Student: A tyrosine on one strand of ribosome-binding factor A from Anaerofustis sits against the light chain of this antibody Fv. What are the sequences?

Target: MGYRIERVNELIKNELSLLIELELNDPRLKEAIISVVRVKATPDLKYAKVYVSVMGENNKKEEIIGVLDKAKGFLRKSIAKVLNTRNTPELIFELDNSLDYAMHIDEVLAGLDIKDDEYDR

Starting Fv: VH: QVQLQQSGAELVRPGTSVKMSCKAAGYDITQDDIGWIKQRPGHGLEWIGDIDPGYNKINYNEKFKVKATLTADTSSVTAYMQLSSLTSEDSAIYYCTRSLMDAFAYWGQGTLVTVSA VL: DIVMTQSPSSLAMSVGQKVTLSCKSSQSLSYLSSSINMLAWYQQKPGQSPKMLVYFASTRASGVPDRFIGSGSGTDFTLTISSVQAEDLADYFCQQFRSKPFTFGAGTKLELK

Here is the predicted structure of the unmutated complex.
Amino acid sequence: MGYRIERVNELIKNELSLLIELELNDPRLKEAIISVVRVKATPDLKYAKVYVSVMGENNKKEEIIGVLDKAKGFLRKSIAKVLNTRNTPELIFELDNSLDYAMHIDEVLAGLDIKDDEYDR
Amino acid sequence: QVQLQQSGAELVRPGTSVKMSCKAAGYDITQDDIGWIKQRPGHGLEWIGDIDPGYNKINYNEKFKVKATLTADTSSVTAYMQLSSLTSEDSAIYYCTRSLMDAFAYWGQGTLVTVSA
Amino acid sequence: DIVMTQSPSSLAMSVGQKVTLSCKSSQSLSYLSSSINMLAWYQQKPGQSPKMLVYFASTRASGVPDRFIGSGSGTDFTLTISSVQAEDLADYFCQQFRSKPFTFGAGTKLELK
Repeated sequence: MGYRIERVNELIKNELSLLIELELNDPRLKEAIISVVRVKATPDLKYAKVYVSVMGENNKKEEIIGVLDKAKGFLRKSIAKVLNTRNTPELIFELDNSLDYAMHIDEVLAGLDIKDDEYDR
Repeated sequence: QVQLQQSGAELVRPGTSVKMSCKAAGYDITQDDIGWIKQRPGHGLEWIGDIDPGYNKINYNEKFKVKATLTADTSSVTAYMQLSSLTSEDSAIYYCTRSLMDAFAYWGQGTLVTVSA
Repeated sequence: DIVMTQSPSSLAMSVGQKVTLSCKSSQSLSYLSSSINMLAWYQQKPGQSPKMLVYFASTRASGVPDRFIGSGSGTDFTLTISSVQAEDLADYFCQQFRSKPFTFGAGTKLELK
């Protein structure tokens, strides 16, 4: 039972990571470096807390959480397709500012040089 | 079922420190933060702080930030709270909790601390 | 800090009666557009640890009898016991978890007459 809920959490985390990267086209999401850190679903699958790390200024972080919250219906529907469970949890997004999860995203994105592209574009 | 086993009652002198433990027992539980709550008779319930052992993230109520130190040992699934510079105002029952969606879903039996001259 | 105010401080009722306990917060407990209110209710029987009855204002915790009904939103919340039983004699606390530090109400003592 606990092993099953951990598998559900991992499936939700992986699917959300893909959806945020590939399927959500909001410009504010595309401007930001966003990572799904952890998912904690309730055992009855009524709710899932989604912890999200966002790089940037604090008001931009809150804006990103708001965008994800507005998209939660679409995200939940997509998650329902990959879960083989009777219920799909309602998603609750929360910022996670853990320094231990401070991402190596900057190393991966070094070829993008986001600062220069923003000024030249 | 989730069970939180807390260490036994403590009778201690003012100015000393005490360290209490909270060990999780049970399989198939939803994990969230381990919280600590103070209850004095007639004074209600006060949140001291919480610790997420998986990410080593600790939050304190500012009122307790100097008084309490939270630690955890993930290999034994045990959380600890140390109270320093004890006074009679620290005499209380201290509960550990585990959260469900940040609400305190599971409570230990409590550790009674009595600070006596 | 969010101040939680409970009323009444104590209440005496007969078995079978409907009981309504009030909890008010100094700030809204709503979380974004999710219609989630970050409020929980706990029952504490004499000599026992608290037990969660309700979270998210209205979601009953597992194993809690249907007679316990949480409701409300924003700053005004209630816990209703639709037909009080003898085993419901306890202190009842509300608690906000919208922002840290998490804070509790002073409690309502329920007694049977």

Tutor: That is Tyr47, near Ile92 and the charged Arg38 and Lys49. Antibody residues carry HC (heavy chain) or LC (light chain), numbered sequentially along each; unmarked residues are the target's. Every structure and outcome here is computed, and none is measured.

Student: Does LC Y31K with LC I36L enhance binding?

Tutor: No, it reduces predicted binding. In CDR-L1, LC Tyr31 rests on Ile92 and hydrogen-bonds to the Phe93 backbone. Lysine trades that for a Glu94 salt bridge, while LC Leu36 sits closer against Tyr47 and Ile92. The bridge may be poor compensation for the ring.

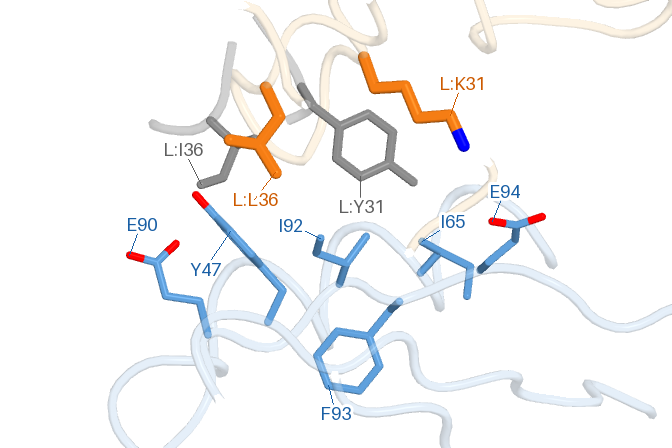
LC Y31K and LC I36L near Tyr47, Ile92, Phe93 and Glu94, with old side chains gray, new ones orange and target residues blue. Each close-up shows one of several predicted models, with close polar atoms joined by dashes; a bond that most other predictions lack is treated as absent in the text.

Student: Does HC D52Q with LC I36L show enhanced affinity over the starting design?

Tutor: No, predicted affinity is comparable. In CDR-H2, HC Asp52's salt bridge to Arg38 becomes a hydrogen bond, but HC Asp33 picks up a bridge, perhaps compensating. LC Leu36 packs as in the previous mutant, which points toward the lysine as that one's problem.

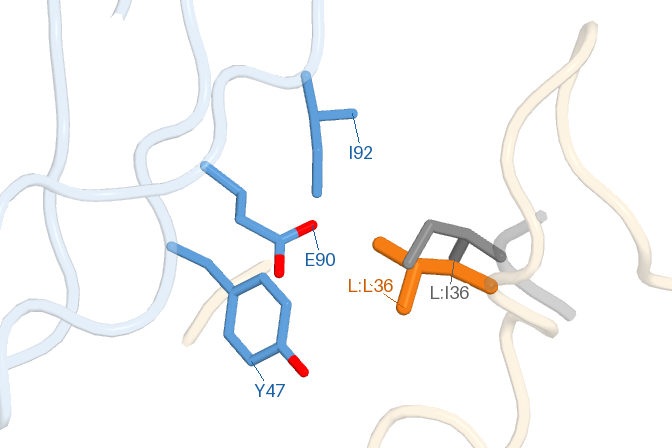
LC I36L beside Tyr47, Glu90 and Ile92.

Student: Would HC Y55F with LC F56L make the binder better?

Tutor: Probably not; it looks unchanged. HC Phe55 still lies against Arg38 without the hydroxyl. In CDR-L2, LC Leu56 keeps Tyr47 but loses Ile92, which HC Met101 and LC Ile36 now cover.

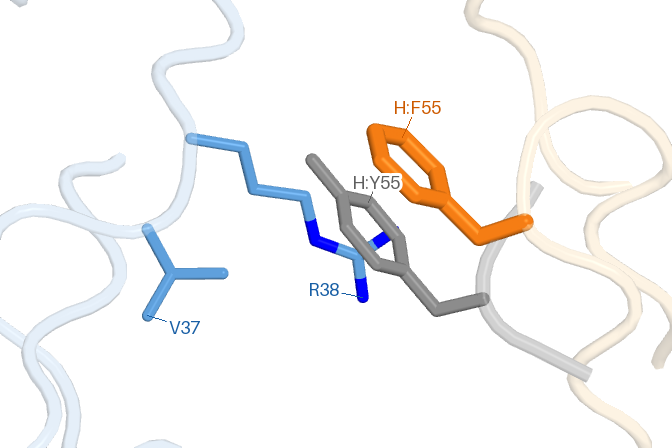
HC Y55F beside Val37 and Arg38.

Student: I'm curious whether HC D102Q with LC F56W holds the target more firmly.

Tutor: No, far less firmly in the prediction, with no reliable pose. Glutamine cannot make the salt bridge from CDR-H3's Asp102 to Lys49, and tryptophan may crowd Tyr47 and Ile92. Either could be responsible.

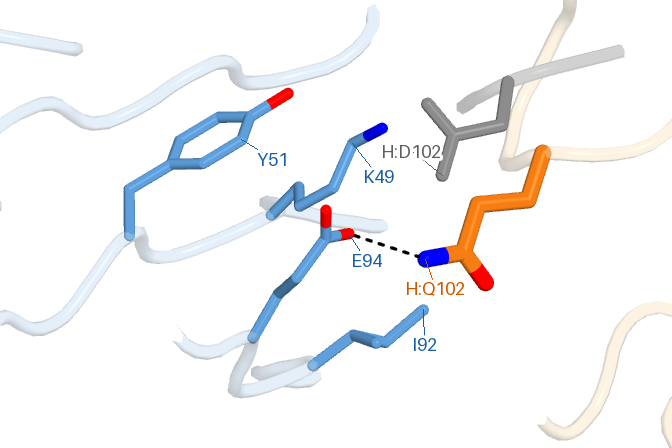
HC D102Q near Lys49 and Glu94.

Student: What verdict would you give HC D33R with LC Y31D?

Tutor: Unfavourable; predicted binding goes down and the pose moves. HC Arg33 only grazes Lys40, as the aspartate does, plus Tyr51. LC Asp31 makes no lasting contact, again suggesting that Ile92 and Phe93 suit a tyrosine better than a charge.

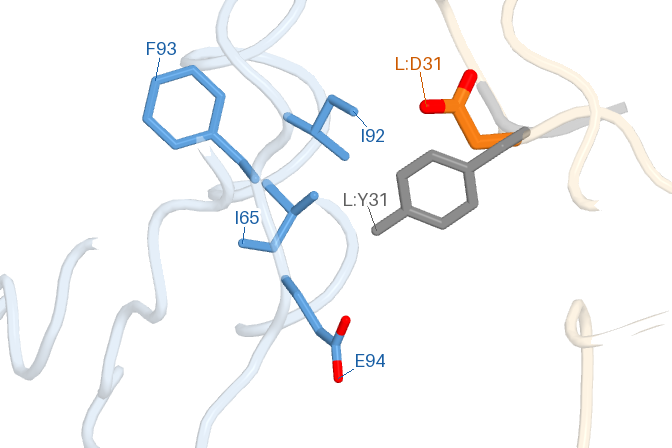
LC Y31D near Ile92, Phe93 and Glu94.

Student: Does HC D32F with LC T59N enhance binding?

Tutor: Yes, it enhances predicted binding, and becomes the current lead. In CDR-H1, an aspartate brushing Lys40 gives way to a ring against Ile5 and Pro43. The pose shifts, and HC Gln31 meets Ile5 and Glu6 and hydrogen-bonds to Asn9. LC Asn59 keeps threonine's hydrogen bond to Tyr47, though not its packing. The new hydrophobic contact is a plausible cause, but neither mutation is isolated.

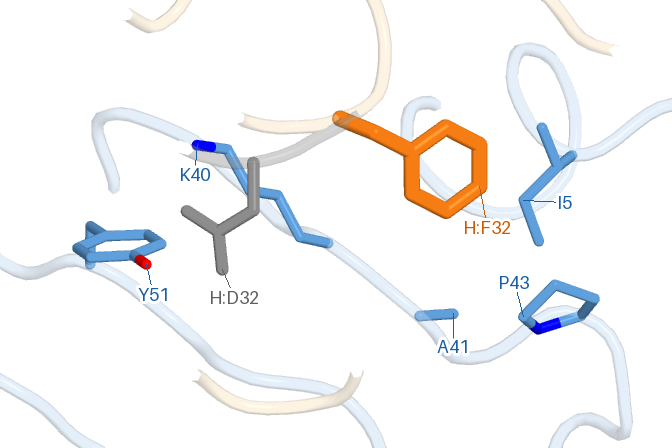
HC D32F near Ile5, Lys40 and Pro43.

Student: Does LC F56L alone show enhanced affinity over the current lead?

Tutor: No, modelled affinity is comparable. Leucine again keeps Tyr47 and lets go of Ile92, so that ring seems dispensable.

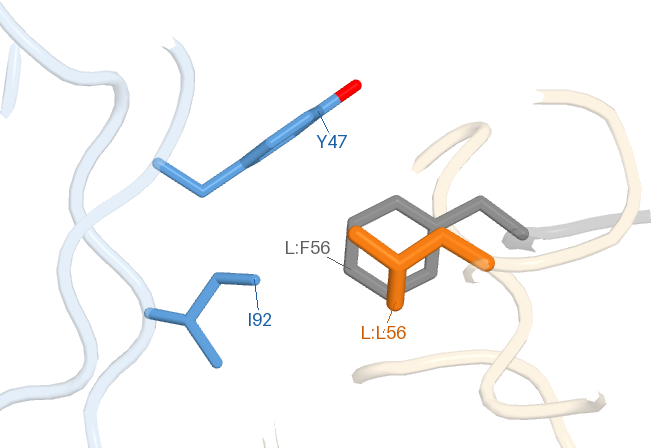
LC F56L beside Tyr47 and Ile92.

Student: Would HC F32L with LC N59I make the binder better?

Tutor: Probably not; it looks worse. The shorter HC Leu32 loses Ile5 and Pro43, the pose moves, and HC Gln31 leaves the helix. LC Ile59 touches Tyr47 but cannot hydrogen-bond to it. Either loss could matter.

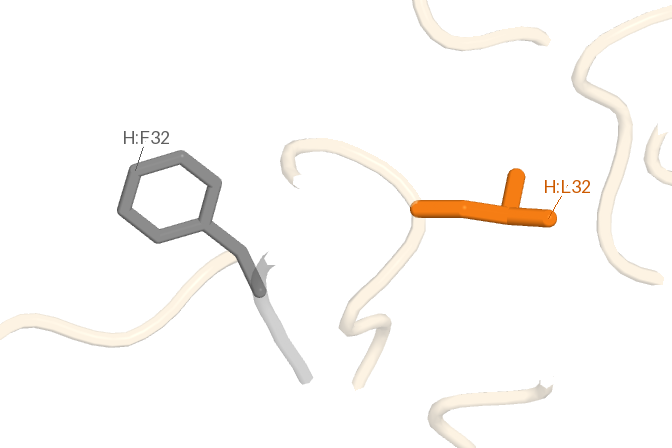
HC F32L, with the old binder laid onto the new pose and no target residue close enough to draw.

Student: Does HC L100D with LC L32M leave the target more firmly bound?

Tutor: Yes, more firmly by prediction, and the current lead now carries both. HC position 100, in CDR-H3, moves its contact from Thr42 to Pro43. LC Met32 lies against Asp69 like the leucine, and LC Tyr31 gains a hydrogen bond to Asp69. That bond may help, though the credit cannot be divided.

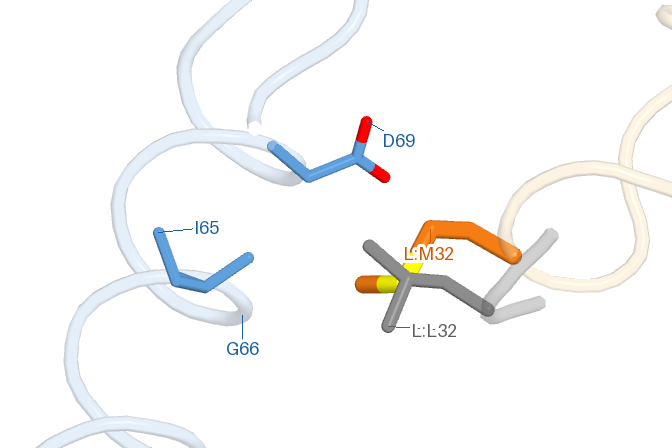
LC L32M beside Ile65, Gly66 and Asp69.

Student: What is your verdict on HC Y55D with LC Y31F?

Tutor: Very unfavourable; predicted binding falls sharply. HC Asp55 swaps ring contact with Val37 and Arg38 for an Arg38 salt bridge. LC Phe31 keeps Ile92 but, lacking the hydroxyl, loses the hydrogen bonds to Asp69 and the Phe93 backbone. LC Ser33 bonds to Asp69 instead, and HC Asp100 leaves Pro43.

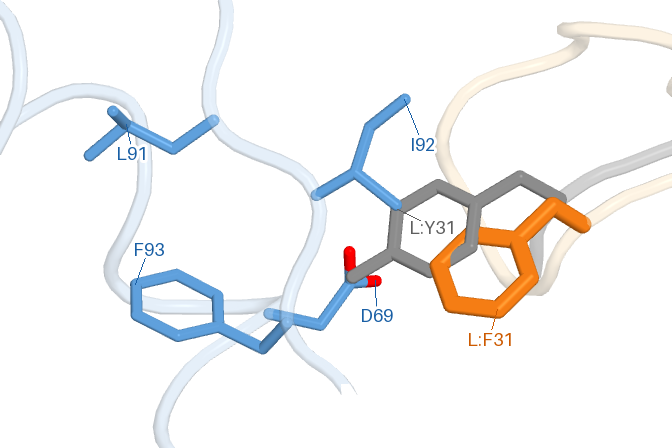
LC Y31F near Asp69, Ile92 and Phe93.

Student: Does LC N59E enhance binding?

Tutor: No, predicted binding is unaltered. Asparagine already hydrogen-bonds to Lys46 and Tyr47. Glutamate keeps the Tyr47 bond, adds packing there and forms a Lys46 salt bridge, whose benefit may be offset by the cost of shedding water.

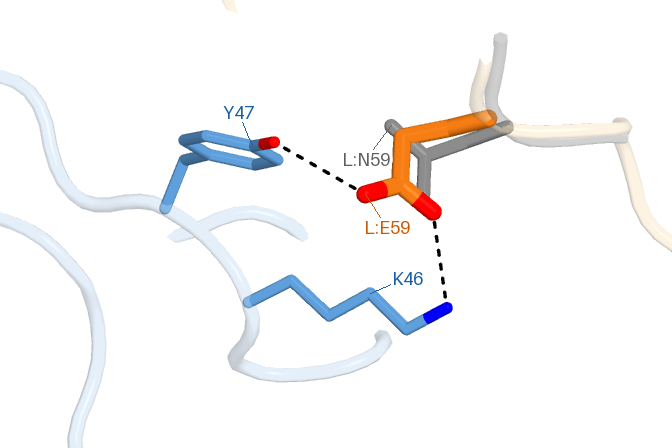
LC N59E beside Lys46 and Tyr47.

Student: Does HC Y55M with LC Y31F show enhanced affinity?

Tutor: No, computed affinity is greatly diminished. HC Met55 keeps Arg38 but loses Val37; LC Phe31 touches Ile92 and Phe93 without hydrogen bonds. Both LC Y31F mutants fare badly, implicating the hydroxyl, but both also remove the ring at HC position 55.

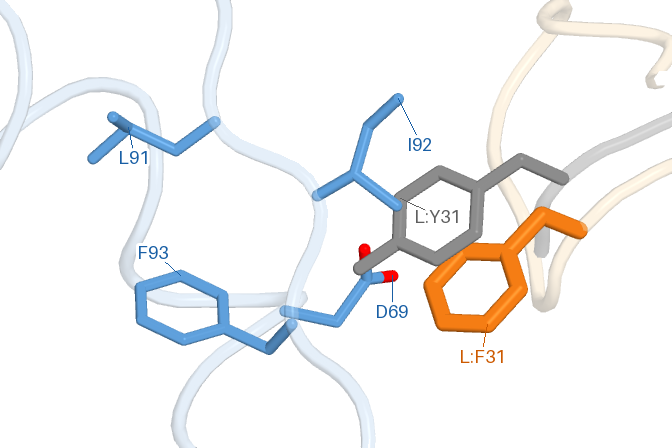
LC Y31F beside Asp69, Leu91, Ile92 and Phe93.

Student: Would HC Q31R with HC Y55Q make the binder better?

Tutor: Probably not; it looks far worse, and no dependable pose emerges. Arginine may be too long for the glutamine's place by Ile5, Glu6 and Asn9, and HC Gln55 has no ring for Val37 and Arg38.

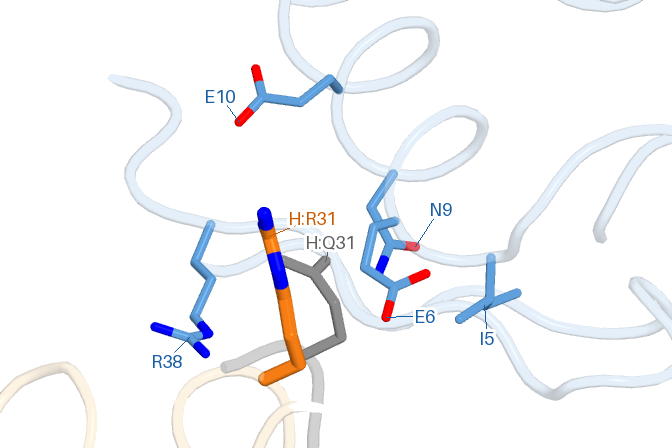
HC Q31R near Ile5, Glu6, Asn9 and Arg38.

Student: I wonder whether HC Q31D grips the target more firmly.

Tutor: No, less firmly, as modelled. Aspartate keeps Ile5 but loses the Asn9 hydrogen bond and puts negative charge beside Glu6. HC Thr30's backbone bond to Arg38 and HC Tyr55's contact with Val37 also go. A neutral amide seems to suit this helix better.

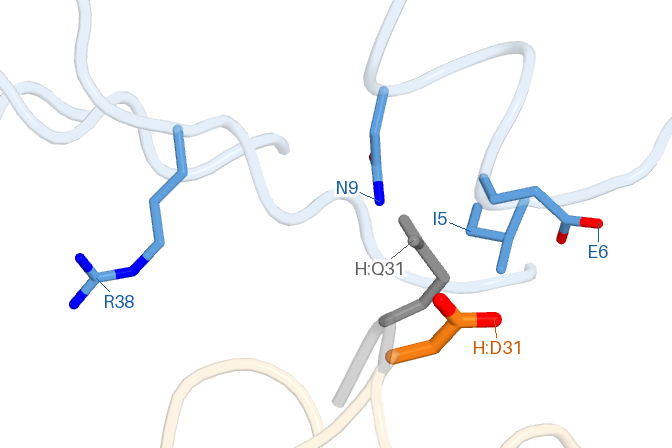
HC Q31D near Ile5, Glu6, Asn9 and Arg38.

Student: What verdict does HC N56Y get?

Tutor: Neutral; predicted binding is flat. Neither side chain at this CDR-H2 position holds on to the target, and HC Thr30's bond to Arg38 disappears at no evident cost.

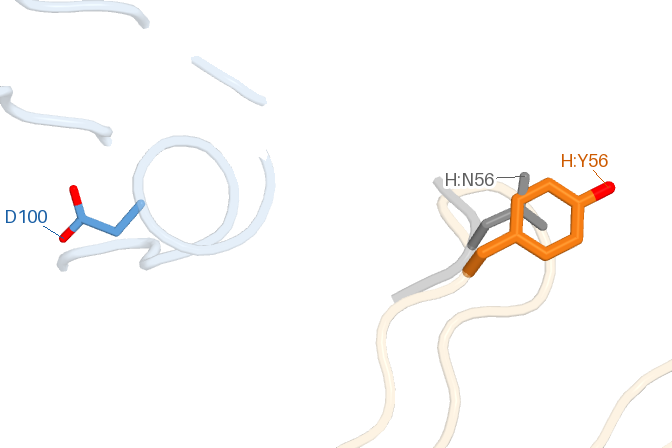
HC N56Y near the target's Asp100.

Student: Does HC D100N with LC F56Y enhance binding?

Tutor: No, it reduces predicted binding. HC Asn100 touches Thr42 instead of Pro43, and HC Gln31 loses Ile5. LC Tyr56 keeps the phenylalanine's contacts with Tyr47 and Ile92. That hints at the heavy-chain mutation, though the added hydroxyl could also be costly.

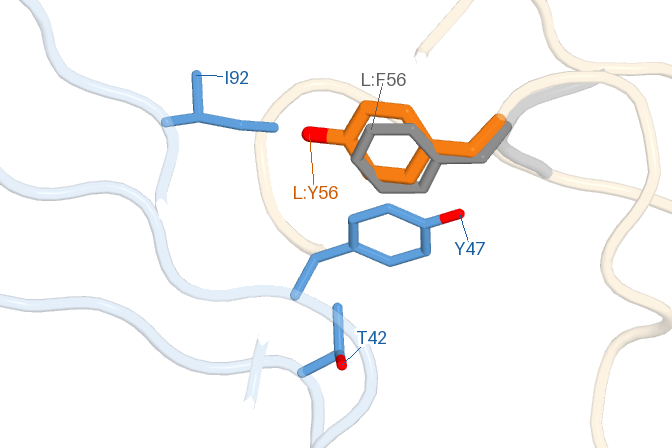
LC F56Y near Thr42, Tyr47 and Ile92.

Student: Does HC M101V show enhanced affinity over the current lead?

Tutor: Yes, predicted affinity is enhanced, and the mutation stays. This CDR-H3 methionine reaches Thr42, Tyr47, Ala48, Lys49 and Ile92; valine keeps only Thr42 and Lys49. The contacts don't explain the gain, though a compact, less flexible side chain may fit more easily.

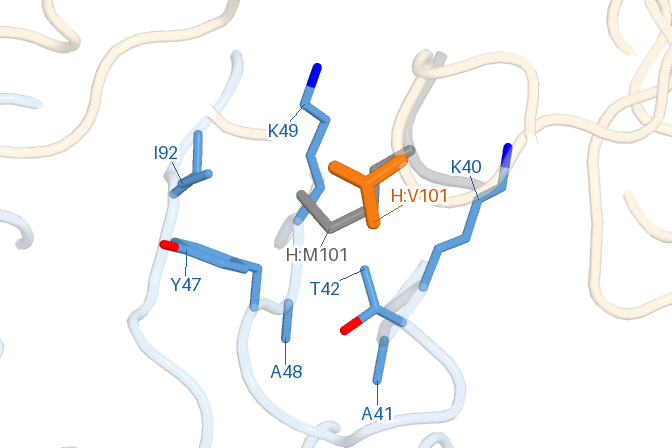
HC M101V among Thr42, Tyr47, Ala48, Lys49 and Ile92.

Student: Which design is best overall?

Tutor: That one, combining HC D32F, L100D and M101V with LC L32M and T59N. It is predicted to bind far better than the start, with a confidently modelled interface.

Final Fv: VH: QVQLQQSGAELVRPGTSVKMSCKAAGYDITQFDIGWIKQRPGHGLEWIGDIDPGYNKINYNEKFKVKATLTADTSSVTAYMQLSSLTSEDSAIYYCTRSDVDAFAYWGQGTLVTVSA VL: DIVMTQSPSSLAMSVGQKVTLSCKSSQSLSYMSSSINMLAWYQQKPGQSPKMLVYFASNRASGVPDRFIGSGSGTDFTLTISSVQAEDLADYFCQQFRSKPFTFGAGTKLELK

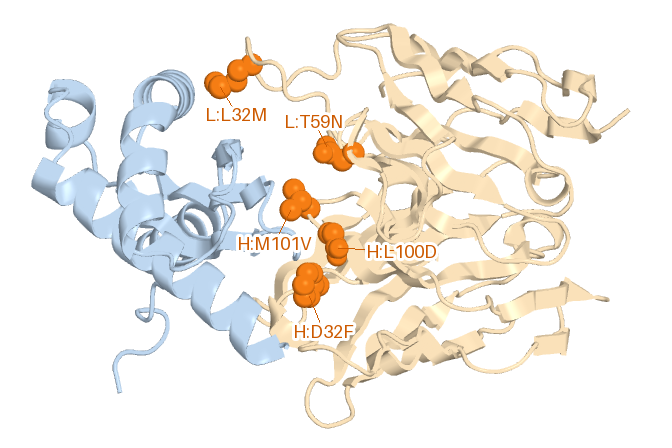
The final complex, with the target pale blue, the binder pale orange and side chains that differ from the start as orange spheres.

Student: So what does this target want?

Tutor: The predictions favor tyrosine at LC position 31, covering Ile92 and hydrogen-bonding to Asp69 and the Phe93 backbone. On the heavy chain, they favor phenylalanine at 32 against Ile5 and Pro43, glutamine at 31 for Asn9, an aromatic ring at 55 over Arg38, and compact valine at 101.

Around Tyr47, LC position 56 takes phenylalanine or leucine, and LC position 59 a hydrogen-bonding side chain. The best design also keeps HC Asp100 by Pro43, LC Met32 by Asp69, and HC Asp33, Asp52 and Asp102 facing the basic Lys40, Arg38 and Lys49.

Avoid negative charge beside Glu6, and be wary of trading interface tyrosines for salt bridges or pairing a bulkier LC position 56 with loss of the Lys49 bridge. Most of these preferences come from paired mutations, so individual roles remain inferences.